# Fitting a minibinder to a molybdopterin-dependent oxidoreductase

The target is a molybdopterin-dependent oxidoreductase from Actinomycetes, or possibly one domain of it: MASTSAPTVPPLGGLPAGQVLLIGAVAHPEILTVAKLQTLPAHTETVTFKTGNGPETHTFTGPLLLDVLTQAGPQFDPTIKNDKLRYYVGVSATDSYRATVAYGEIDPGFENKEVLLAISQDGQSLATAGPRLVVPGDISGGRYVTNVNRVFFEKPPL

The starting design is a helical minibinder of 77 residues: QKVSDEEAIAILAALKGLFAAAKSGRNRMDPEGERRYLEALIQILERKIEETEDPRIRAAFRQLLREIREYMRRNSQ

This is the structural model for those sequences.
């Protein structure tokens, strides 16, 4: 008998390039298009991060990840003190690369990082291949997930 | 409140692709994961039916919704 430990997140597949499936502990799961992302307040950030080829500096434009989640209606339990601090956001690329952002990193009452789901990099549209996650303040670029096609919001067990 | 016909058609194509990938097993989901995934697609479809004004597009959403529900019924055991 073979034991497989499958991930709890939906697998990649079936979604056209440039679109993002938003699911999880949200009231309003959605397929996010560039047109939808453009309806949210835009933020522009210039960041530097280390890569295997040395530091890179880029300017990104897009909505805050917080605003993307907020419009989907995160389902927090008000009976649990600071329930939101138990949540994380999983961000996946078309090639299955994944990174996470804890909700407390982007919450205005806590770390308030201006994490973006960017739709433009250095003046060039990311609409064809998909948005890019931008994590200001990270030393290395490993959380700058390219070609994002899935955002999931997890409510851990109590 | 209302979406453009172009956006609705794009979302319909995406939902069809997501459902097809689930049916083929290419997504390799366990049964509980598949159920939650398909339930999310149903929620998206229900909202698009409400938001879409063009009756042909709305009918296409309803047809896909019926197909997903039928698939889940056949595979509920």
């Amino acid at each position: 008998m073979a034991s497989t430990s499958a991930p709890t997140v939906p697998p990649l597949g079936g979604l056209p390039a440039g679109q993002v499936l938003l699911i999880g502990a949200v009231a309003h799961p959605e397929i996010l298009t560039v047109a939808k992302l453009q309806t949210l307040p835009a933020h522009t950030e210039t960041v530097t991060f280390k890569t295997g080829n040395g530091p890179e500096t880029h300017t990104f434009t897009g909505p805050l990840l917080l605003d993307v989640l907020t419009q989907a209606g995160p389902q927090f339990d008000p009976t649990i003190k600071n329930d939101k601090l138990r949540y994380y956001v999983g961000v996946s690329a078309t090639d299955s690369y994944r990174a996470t952002v804890a909700y407390g990193e982007i919450d205005p009452g806590f770390e308030n990082k201006e994490v973006l789901l960017a739709i433009s990099q250095d003046g060039q549209s990311l609409a064809t291949a998909g948005p890019r996650l931008v994590v200001p303040g990270d030393i290395s670029g490993g959380r700058y997930v390219t070609n994002v096609n899935r955002v999931f919001f997890e409510k851990p067990p109590l | 409140q209302k979406v453009s016909d172009e956006e609705a058609i794009a979302i319909l194509a995406a939902l069809k692709g997501l459902f097809a990938a689930a049916k083929s097993g290419r997504n390799r989901m366990d049964p509980e994961g598949e159920r939650r995934y398909l339930e999310a697609l149903i929620q998206i479809l229900e909202r698009k039916i409400e938001e879409t004004e063009d009756p042909r597009i709305r009918a296409a959403f309803r047809q896909l919704l019926r197909e997903i529900r039928e698939y889940m019924r056949r595979n509920s055991q």

The site combines a target loop running from Pro10 to Pro16 with the strand residues Leu21, Ile23 and Ile31 and the nearby Pro29. Polar residues such as Gln19, His28 and Glu30 accompany this largely nonpolar surface. The binder meets it with Ile11, Ala14, Leu15 and Leu18 from helix 1, Asn27 and Met29 from a loop, and Tyr37, Ala40, Gln43, Ile44 and Arg47 from helix 2.

All structures and binding effects here are computed, and only experiments could confirm them. Each candidate carries substitutions in the binder and is compared with the baseline, the best design so far.

## The helical face and its margins

Is the Ala10Gly/Ala14Thr/Tyr37Asp candidate a stronger binder than the starting design? No, it is predicted to be far weaker. Tyr37 rests against the target's Pro10 and Leu21, whereas aspartate only grazes its Ile23. Thr14 gains a hydrogen bond to target Gln19 and Gly10 makes little contact, but the binder shifts and its Gln43 loses a hydrogen bond to the target's Ala27 backbone. A charge facing nonpolar residues is a plausible cause, though the substitutions cannot be judged separately.

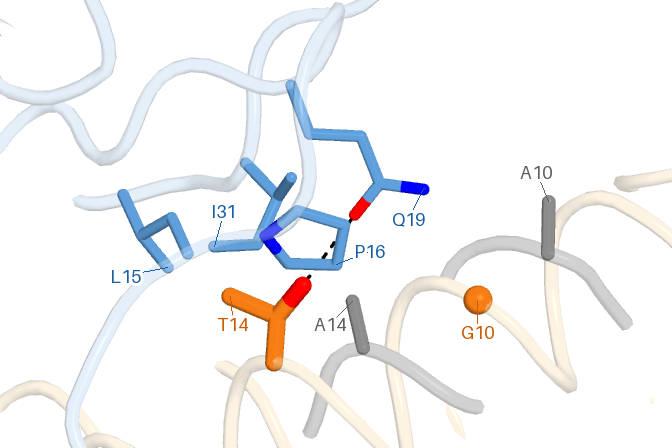
Ala14Thr and Ala10Gly near target Leu15, Pro16, Gln19 and Ile31, with old side chains gray, new ones orange and target residues blue. Only one of the repeated predictions is pictured each time, with dashes for its possible hydrogen bonds; the text follows the consensus of the predictions, so the two can differ.

How is binding affected by Gly33Glu? It isn't, really, according to the prediction. Gly33 in helix 2 has no consistent partner, and glutamate merely brushes the target's Pro7. The binder's Ala21 picks up contact with target Gly13, to no evident benefit, and the baseline stays.

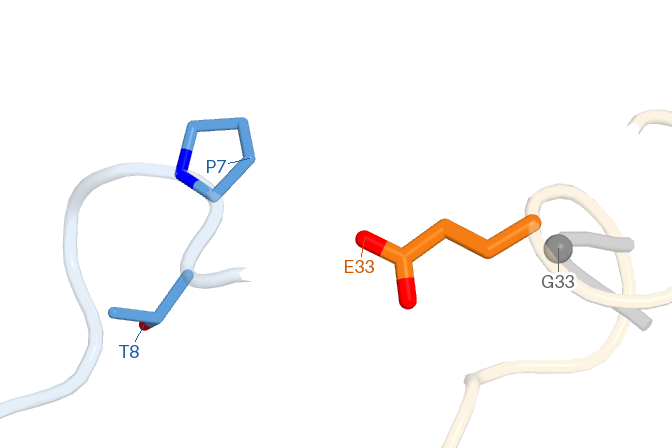
Gly33Glu beside target Pro7 and Thr8.

With Ile11Trp, is binding tightened or loosened? Greatly loosened, by the look of the prediction. Ile11 lies against the target's Ile31, and with tryptophan the binder can no longer be placed reliably. There are no new contacts to interpret, but the broad indole ring may fit poorly where a compact, branched side chain sits well.

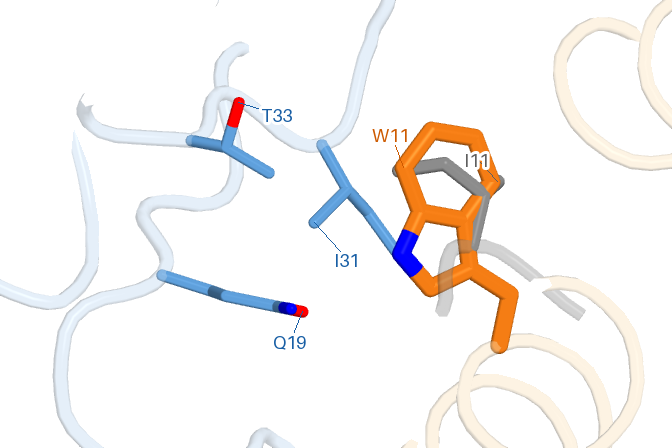
Ile11Trp with target Gln19, Ile31 and Thr33.

How does Glu7Lys rate as a modification? Very harmful to predicted binding. Glu7 in helix 1 has no regular target contact, and lysine only skims the target's Gln19. Yet the binder moves, and Gln43 loses its hydrogen bond to the target backbone. Charge reversal may disturb the docking, but the local contacts do not explain so large a loss.

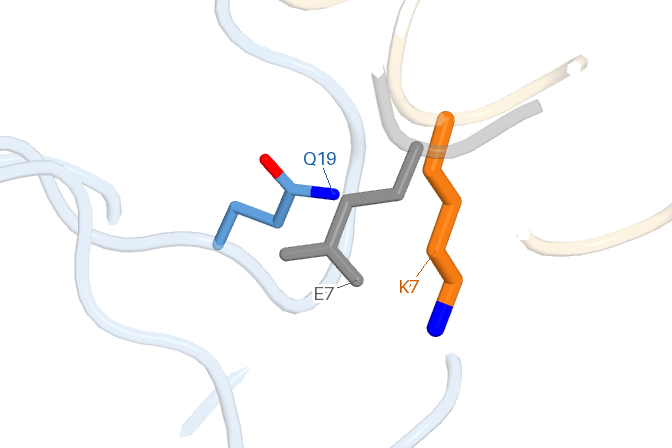
Glu7Lys near target Gln19, with the old binder laid onto the new pose.

How would binding shift if the binder took on Ala22Val? It is expected to strengthen. Neither side chain at this helix 1 position holds a contact with the target. Elsewhere, the binder's Leu18 gains contact with target Leu12, while its Arg47 loses a hydrogen bond to the backbone of target Pro29. The larger valine may act indirectly, adjusting how the helix meets the target loop. Ala22Val enters the baseline.

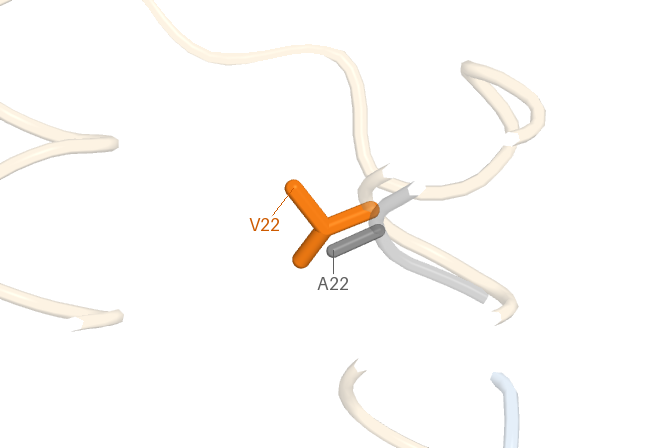
Ala22Val, with no target residue close enough to be drawn.

How, does Ile11Arg change binding? It erodes predicted binding. Arginine keeps the contact with the target's Ile31 and adds a hydrogen bond to its Gln19, and the binder's Arg47 regains its bond to the target backbone. Burying part of a charged side chain probably costs more than these bonds repay. Together with the tryptophan result, this suggests that position 11 needs both modest size and nonpolar character.

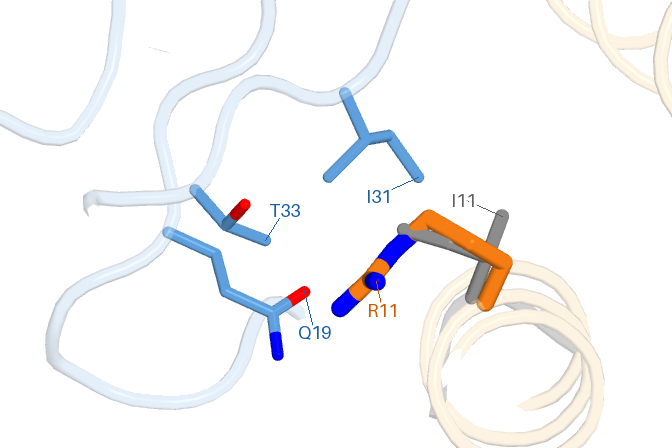
Ile11Arg among target Gln19, Ile31 and Thr33.

## Helix 2 and the target's His28 to Glu30 stretch

Is the Glu7Pro/Ile44Val/Arg47Lys candidate a stronger binder than the baseline? No, it is modelled as far weaker. Lys47 forms a salt bridge with target Glu30, where arginine only grazes target His28, and Val44 adds target Ile31 to isoleucine's partners, Pro29 and Glu30. However, Pro7 gives up glutamate's faint contacts with target Thr33 and Ala35, and the binder shifts, parting Ala14 from target Pro16 and Tyr37 from target Leu21. Local gains apparently cannot offset disturbed packing across the face.

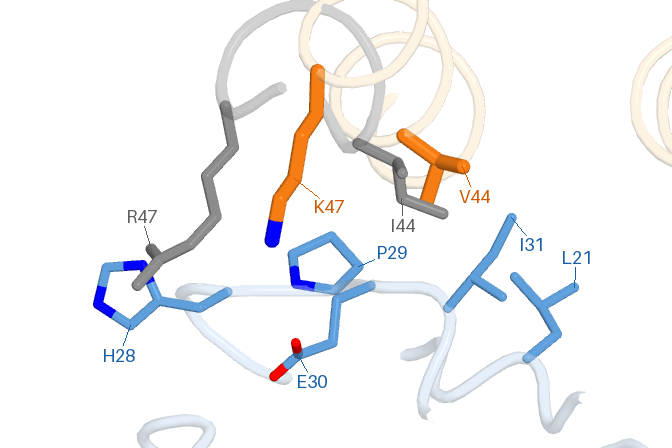
Ile44Val and Arg47Lys with target Leu21, His28, Pro29, Glu30 and Ile31.

How is binding affected by Arg47Leu? Negatively, in the prediction. Arginine's light touch on the target's His28 disappears, and leucine finds no partner. So small a contact is a thin explanation, but a greasy side chain may be ill suited to what seems an exposed rim position.

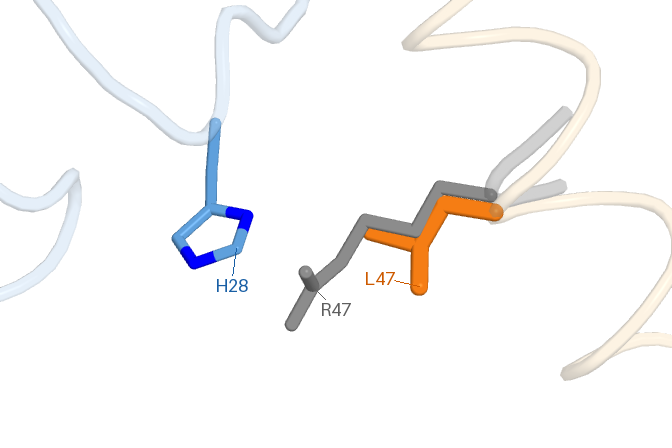
Arg47Leu beside target His28.

With Ile11Met/Gln43Phe/Arg47Tyr, is binding tightened or loosened? Much loosened, as modelled. In the baseline, Ile11 meets target Ile31, Gln43 bonds to the target's Ala27 backbone, and Arg47 brushes target His28. The candidate has no dependable bound arrangement, so the effect of a flexible methionine cannot be separated from that of the new aromatic rings on helix 2.

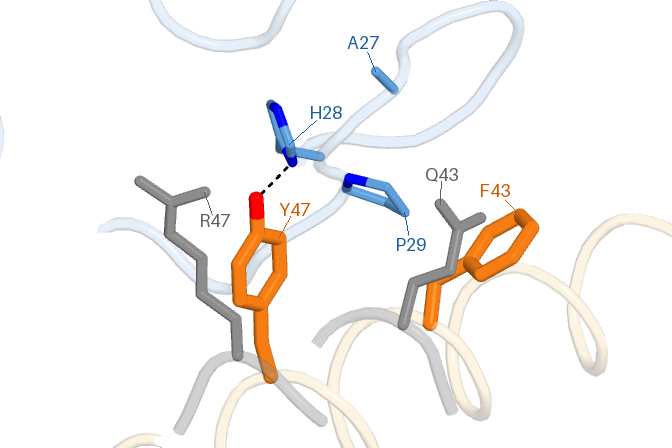
Arg47Tyr and Gln43Phe near target Ala27, His28 and Pro29.

How does Arg47Asn rate? Most likely neutral for predicted binding. Asparagine lightly touches the target's His28 and Pro29, much as arginine touches His28. Since asparagine is tolerated and leucine is not, polarity may matter more here than length or positive charge. The baseline keeps Arg47.

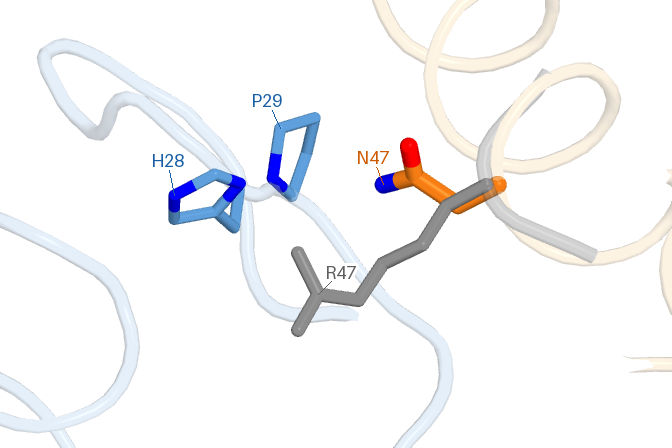
Arg47Asn next to target His28 and Pro29.

## Helix 1 opposite the target's Pro16, Gln19 and Ile31

How would binding shift with Ala14Val/Leu15Gln/Leu41Phe? It is expected to weaken sharply. In the baseline, the binder's Ala14 sits on target Pro16, its Leu15 meets target Ile31, and its Leu41 has no lasting target contact. The candidate cannot be positioned with confidence. Crowding at 14, a polar amide at 15 or extra bulk in helix 2 could each contribute.

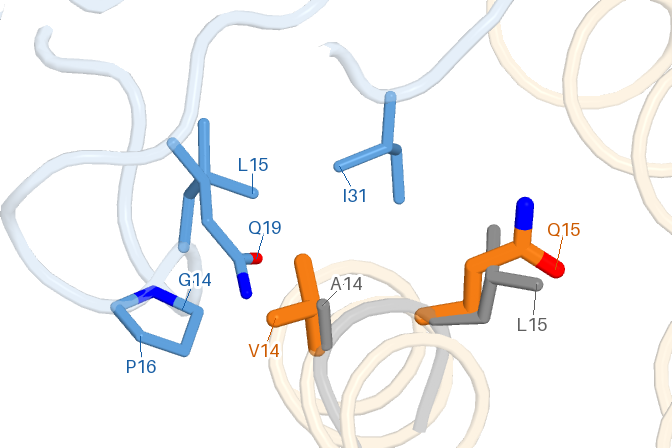
Ala14Val and Leu15Gln laid onto the earlier design's pose, with target Gly14, Leu15, Pro16, Gln19 and Ile31.

What, briefly, does Ala14Gly do to binding? It boosts predicted binding. Alanine's firm contact with target Pro16 gives way to light touches across the target's Gly14, Leu15, Pro16, Gln19 and Ile31. The backbone of the binder's Ala10 now hydrogen-bonds to target Gln19, although its Ala40 leaves target Ile23. Glycine usually costs helix stability, but losing the methyl group may let this helix settle closer. Ala14Gly joins Ala22Val in the baseline.

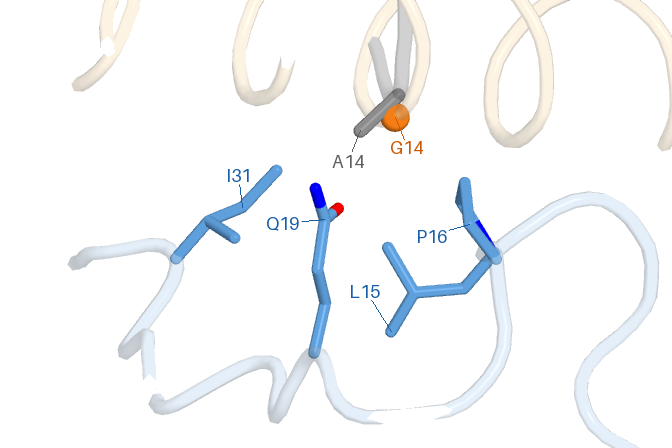
Ala14Gly facing target Leu15, Pro16, Gln19 and Ile31.

Is the Ala10Gln candidate a stronger binder than this baseline? No, the two are predicted to be about equivalent. The hydrogen bond to target Gln19 persists, as makes sense for a bond formed by the binder's backbone. The longer side chain adds no evident contact, and Ala10 stays.

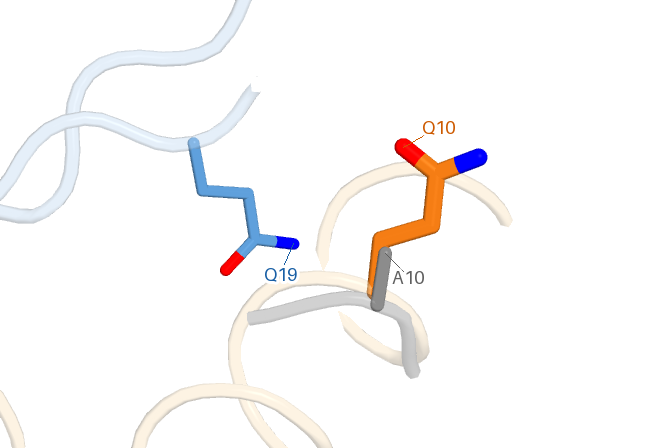
Ala10Gln beside target Gln19.

How is binding affected by Glu7Asp/Leu15Ala/Leu41Glu? Very negatively, as computed. In the current baseline, Glu7 rests on and hydrogen-bonds to target Thr33, the binder's Leu15 meets target Ile31, and Leu41 grazes target Leu21. None of the replacements keeps a contact. Leu18 also parts from target Leu12, and Asn27 loses a hydrogen bond to the target's Gly13 backbone. A new salt bridge between the binder's Arg36 and target Glu154 evidently does not compensate.

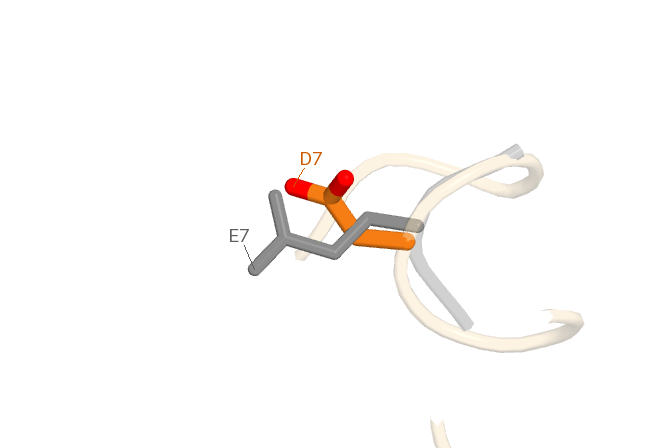
Glu7Asp, with the old binder laid onto the new pose and no target residue close enough to be drawn.

## Helix 3, the connecting loop and the binding face

With Ser76Ala, is binding tightened or loosened? Seemingly neither, in the prediction. Position 76 lies in helix 3, near the binder's end, and neither residue engages the target. The hydroxyl appears to matter little to the interface, and the substitution is not carried forward.

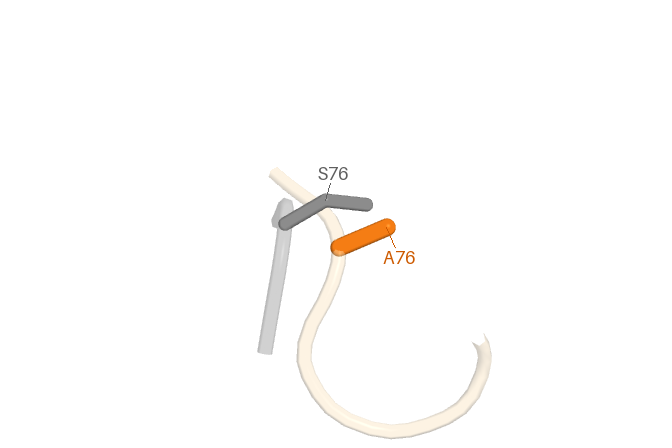
Ser76Ala, with no target residue near enough to be shown.

How would binding shift if the binder took on Glu7Asn/Gly17Pro/Ala40Arg? It is predicted to weaken greatly. In the baseline, Glu7 bonds to target Thr33, Gly17 skims target Gly13 and Gly14, and Ala40 sits against target Pro29. No trustworthy complex emerges for the candidate. Proline may distort helix 1, and arginine may not fit alanine's space, but neither idea is tested alone.

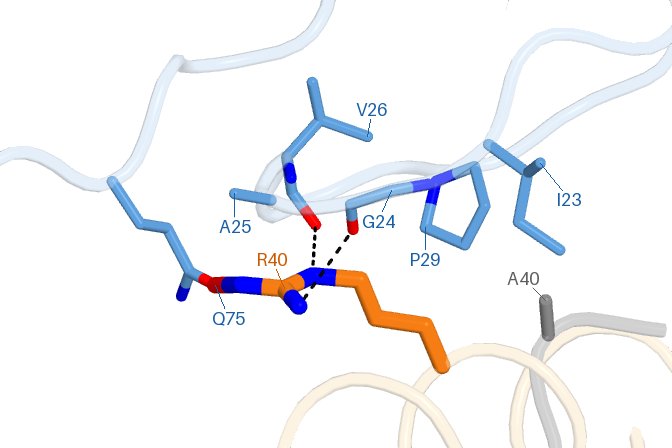
Ala40Arg with target residues including Ile23, Val26, Pro29 and Gln75.

How does Asp30Pro/Gly33Glu/Gln43Met rate? Beneficial, by the computed estimate. Met43 gives up glutamine's hydrogen bond to the target's Ala27 backbone but still lies on target Pro29, a fitting partner for a nonpolar chain. Binder positions 30 and 33 have no stable target contact before or after, though proline could stiffen the loop. Gly33Glu alone is neutral on the starting design, which hints at the other substitutions without singling out either. All three enter the baseline.

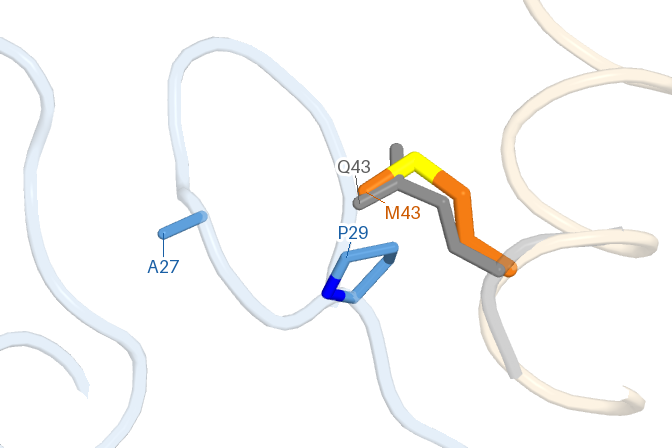
Gln43Met beside target Ala27 and Pro29.

How, in short, does Ala13Glu/Leu18Gln/Arg47Lys change binding? It severely erodes predicted binding. Leu18 nestles among the target's Leu12, Leu15 and Leu21, and glutamine keeps only Leu15 of these while bonding to target Arg150. Glu13 loses alanine's slight touch on target Pro16, and Lys47 loses the packing that arginine now has against target His28. The binder's Asn27 and Tyr37 also release target Gly13 and Leu12, respectively. A polar amide in the leucine cluster is a likely cause, though it is not isolated.

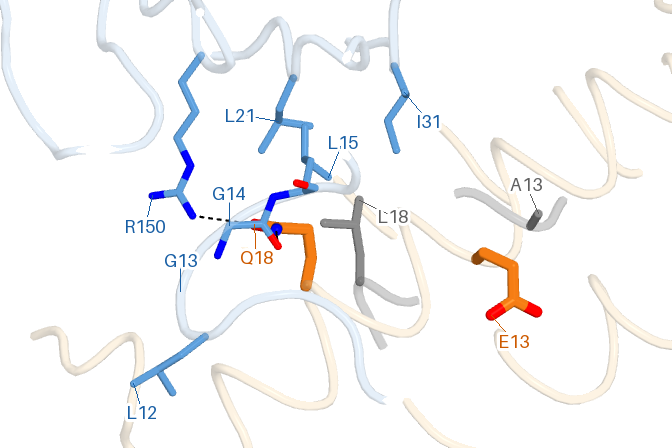
Leu18Gln and Ala13Glu with target residues including Leu12, Leu15, Leu21 and Arg150.

## The interface as a whole

The best design carries Ala14Gly/Ala22Val/Asp30Pro/Gly33Glu/Gln43Met. It is predicted to bind far better than the starting design, through a confidently modelled interface.

Its sequence is: QKVSDEEAIAILAGLKGLFAAVKSGRNRMPPEEERRYLEALIMILERKIEETEDPRIRAAFRQLLREIREYMRRNSQ

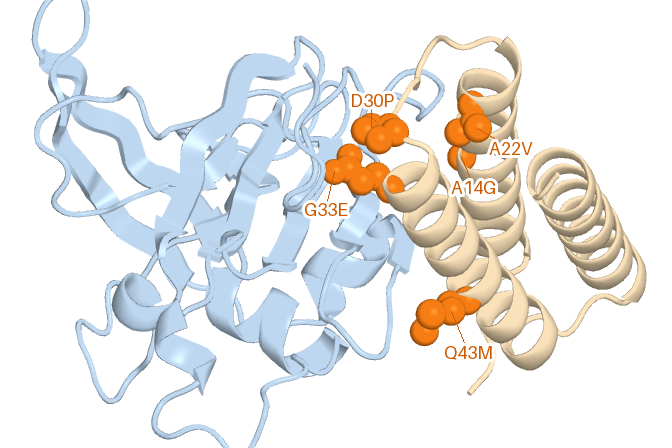
The whole final complex, with the target pale blue, the binder pale orange and side chains that differ from the start as orange spheres.

What, then, does this target want from a binder? The predictions favor a well-fitted nonpolar face. On helix 1, Ile11 and Leu15 cover target Ile31, while Leu18 meets the target's Leu12, Leu15 and Leu21. On helix 2, aromatic Tyr37 spans target Leu12, Leu21 and Ile23, and small Ala40 joins Met43 and Ile44 around target Pro29. Among these positions, only 11 is tested by single substitutions, so the case for the others rests on contacts and combined changes.

Around that face, the predictions favor glycine at binder position 14, valine at 22, glutamate at 7 near target Thr33, and a polar residue such as arginine or asparagine at 47. The best design also hydrogen-bonds through its Ala10 backbone to target Gln19 and through Asn27 to the target's Gly13 backbone. Its Pro30, Glu33 and Met43 are supported only as a set.

The predictions argue against a bulky or charged residue at binder position 11, lysine at 7 and leucine at 47. Less directly, they discourage shrinking the side chains at 15, 18 and 37 or making them more polar, adding bulk at 14 or 40, and putting proline in helix 1. In these models, a new hydrogen bond or salt bridge does not make up for broadly disrupted nonpolar packing.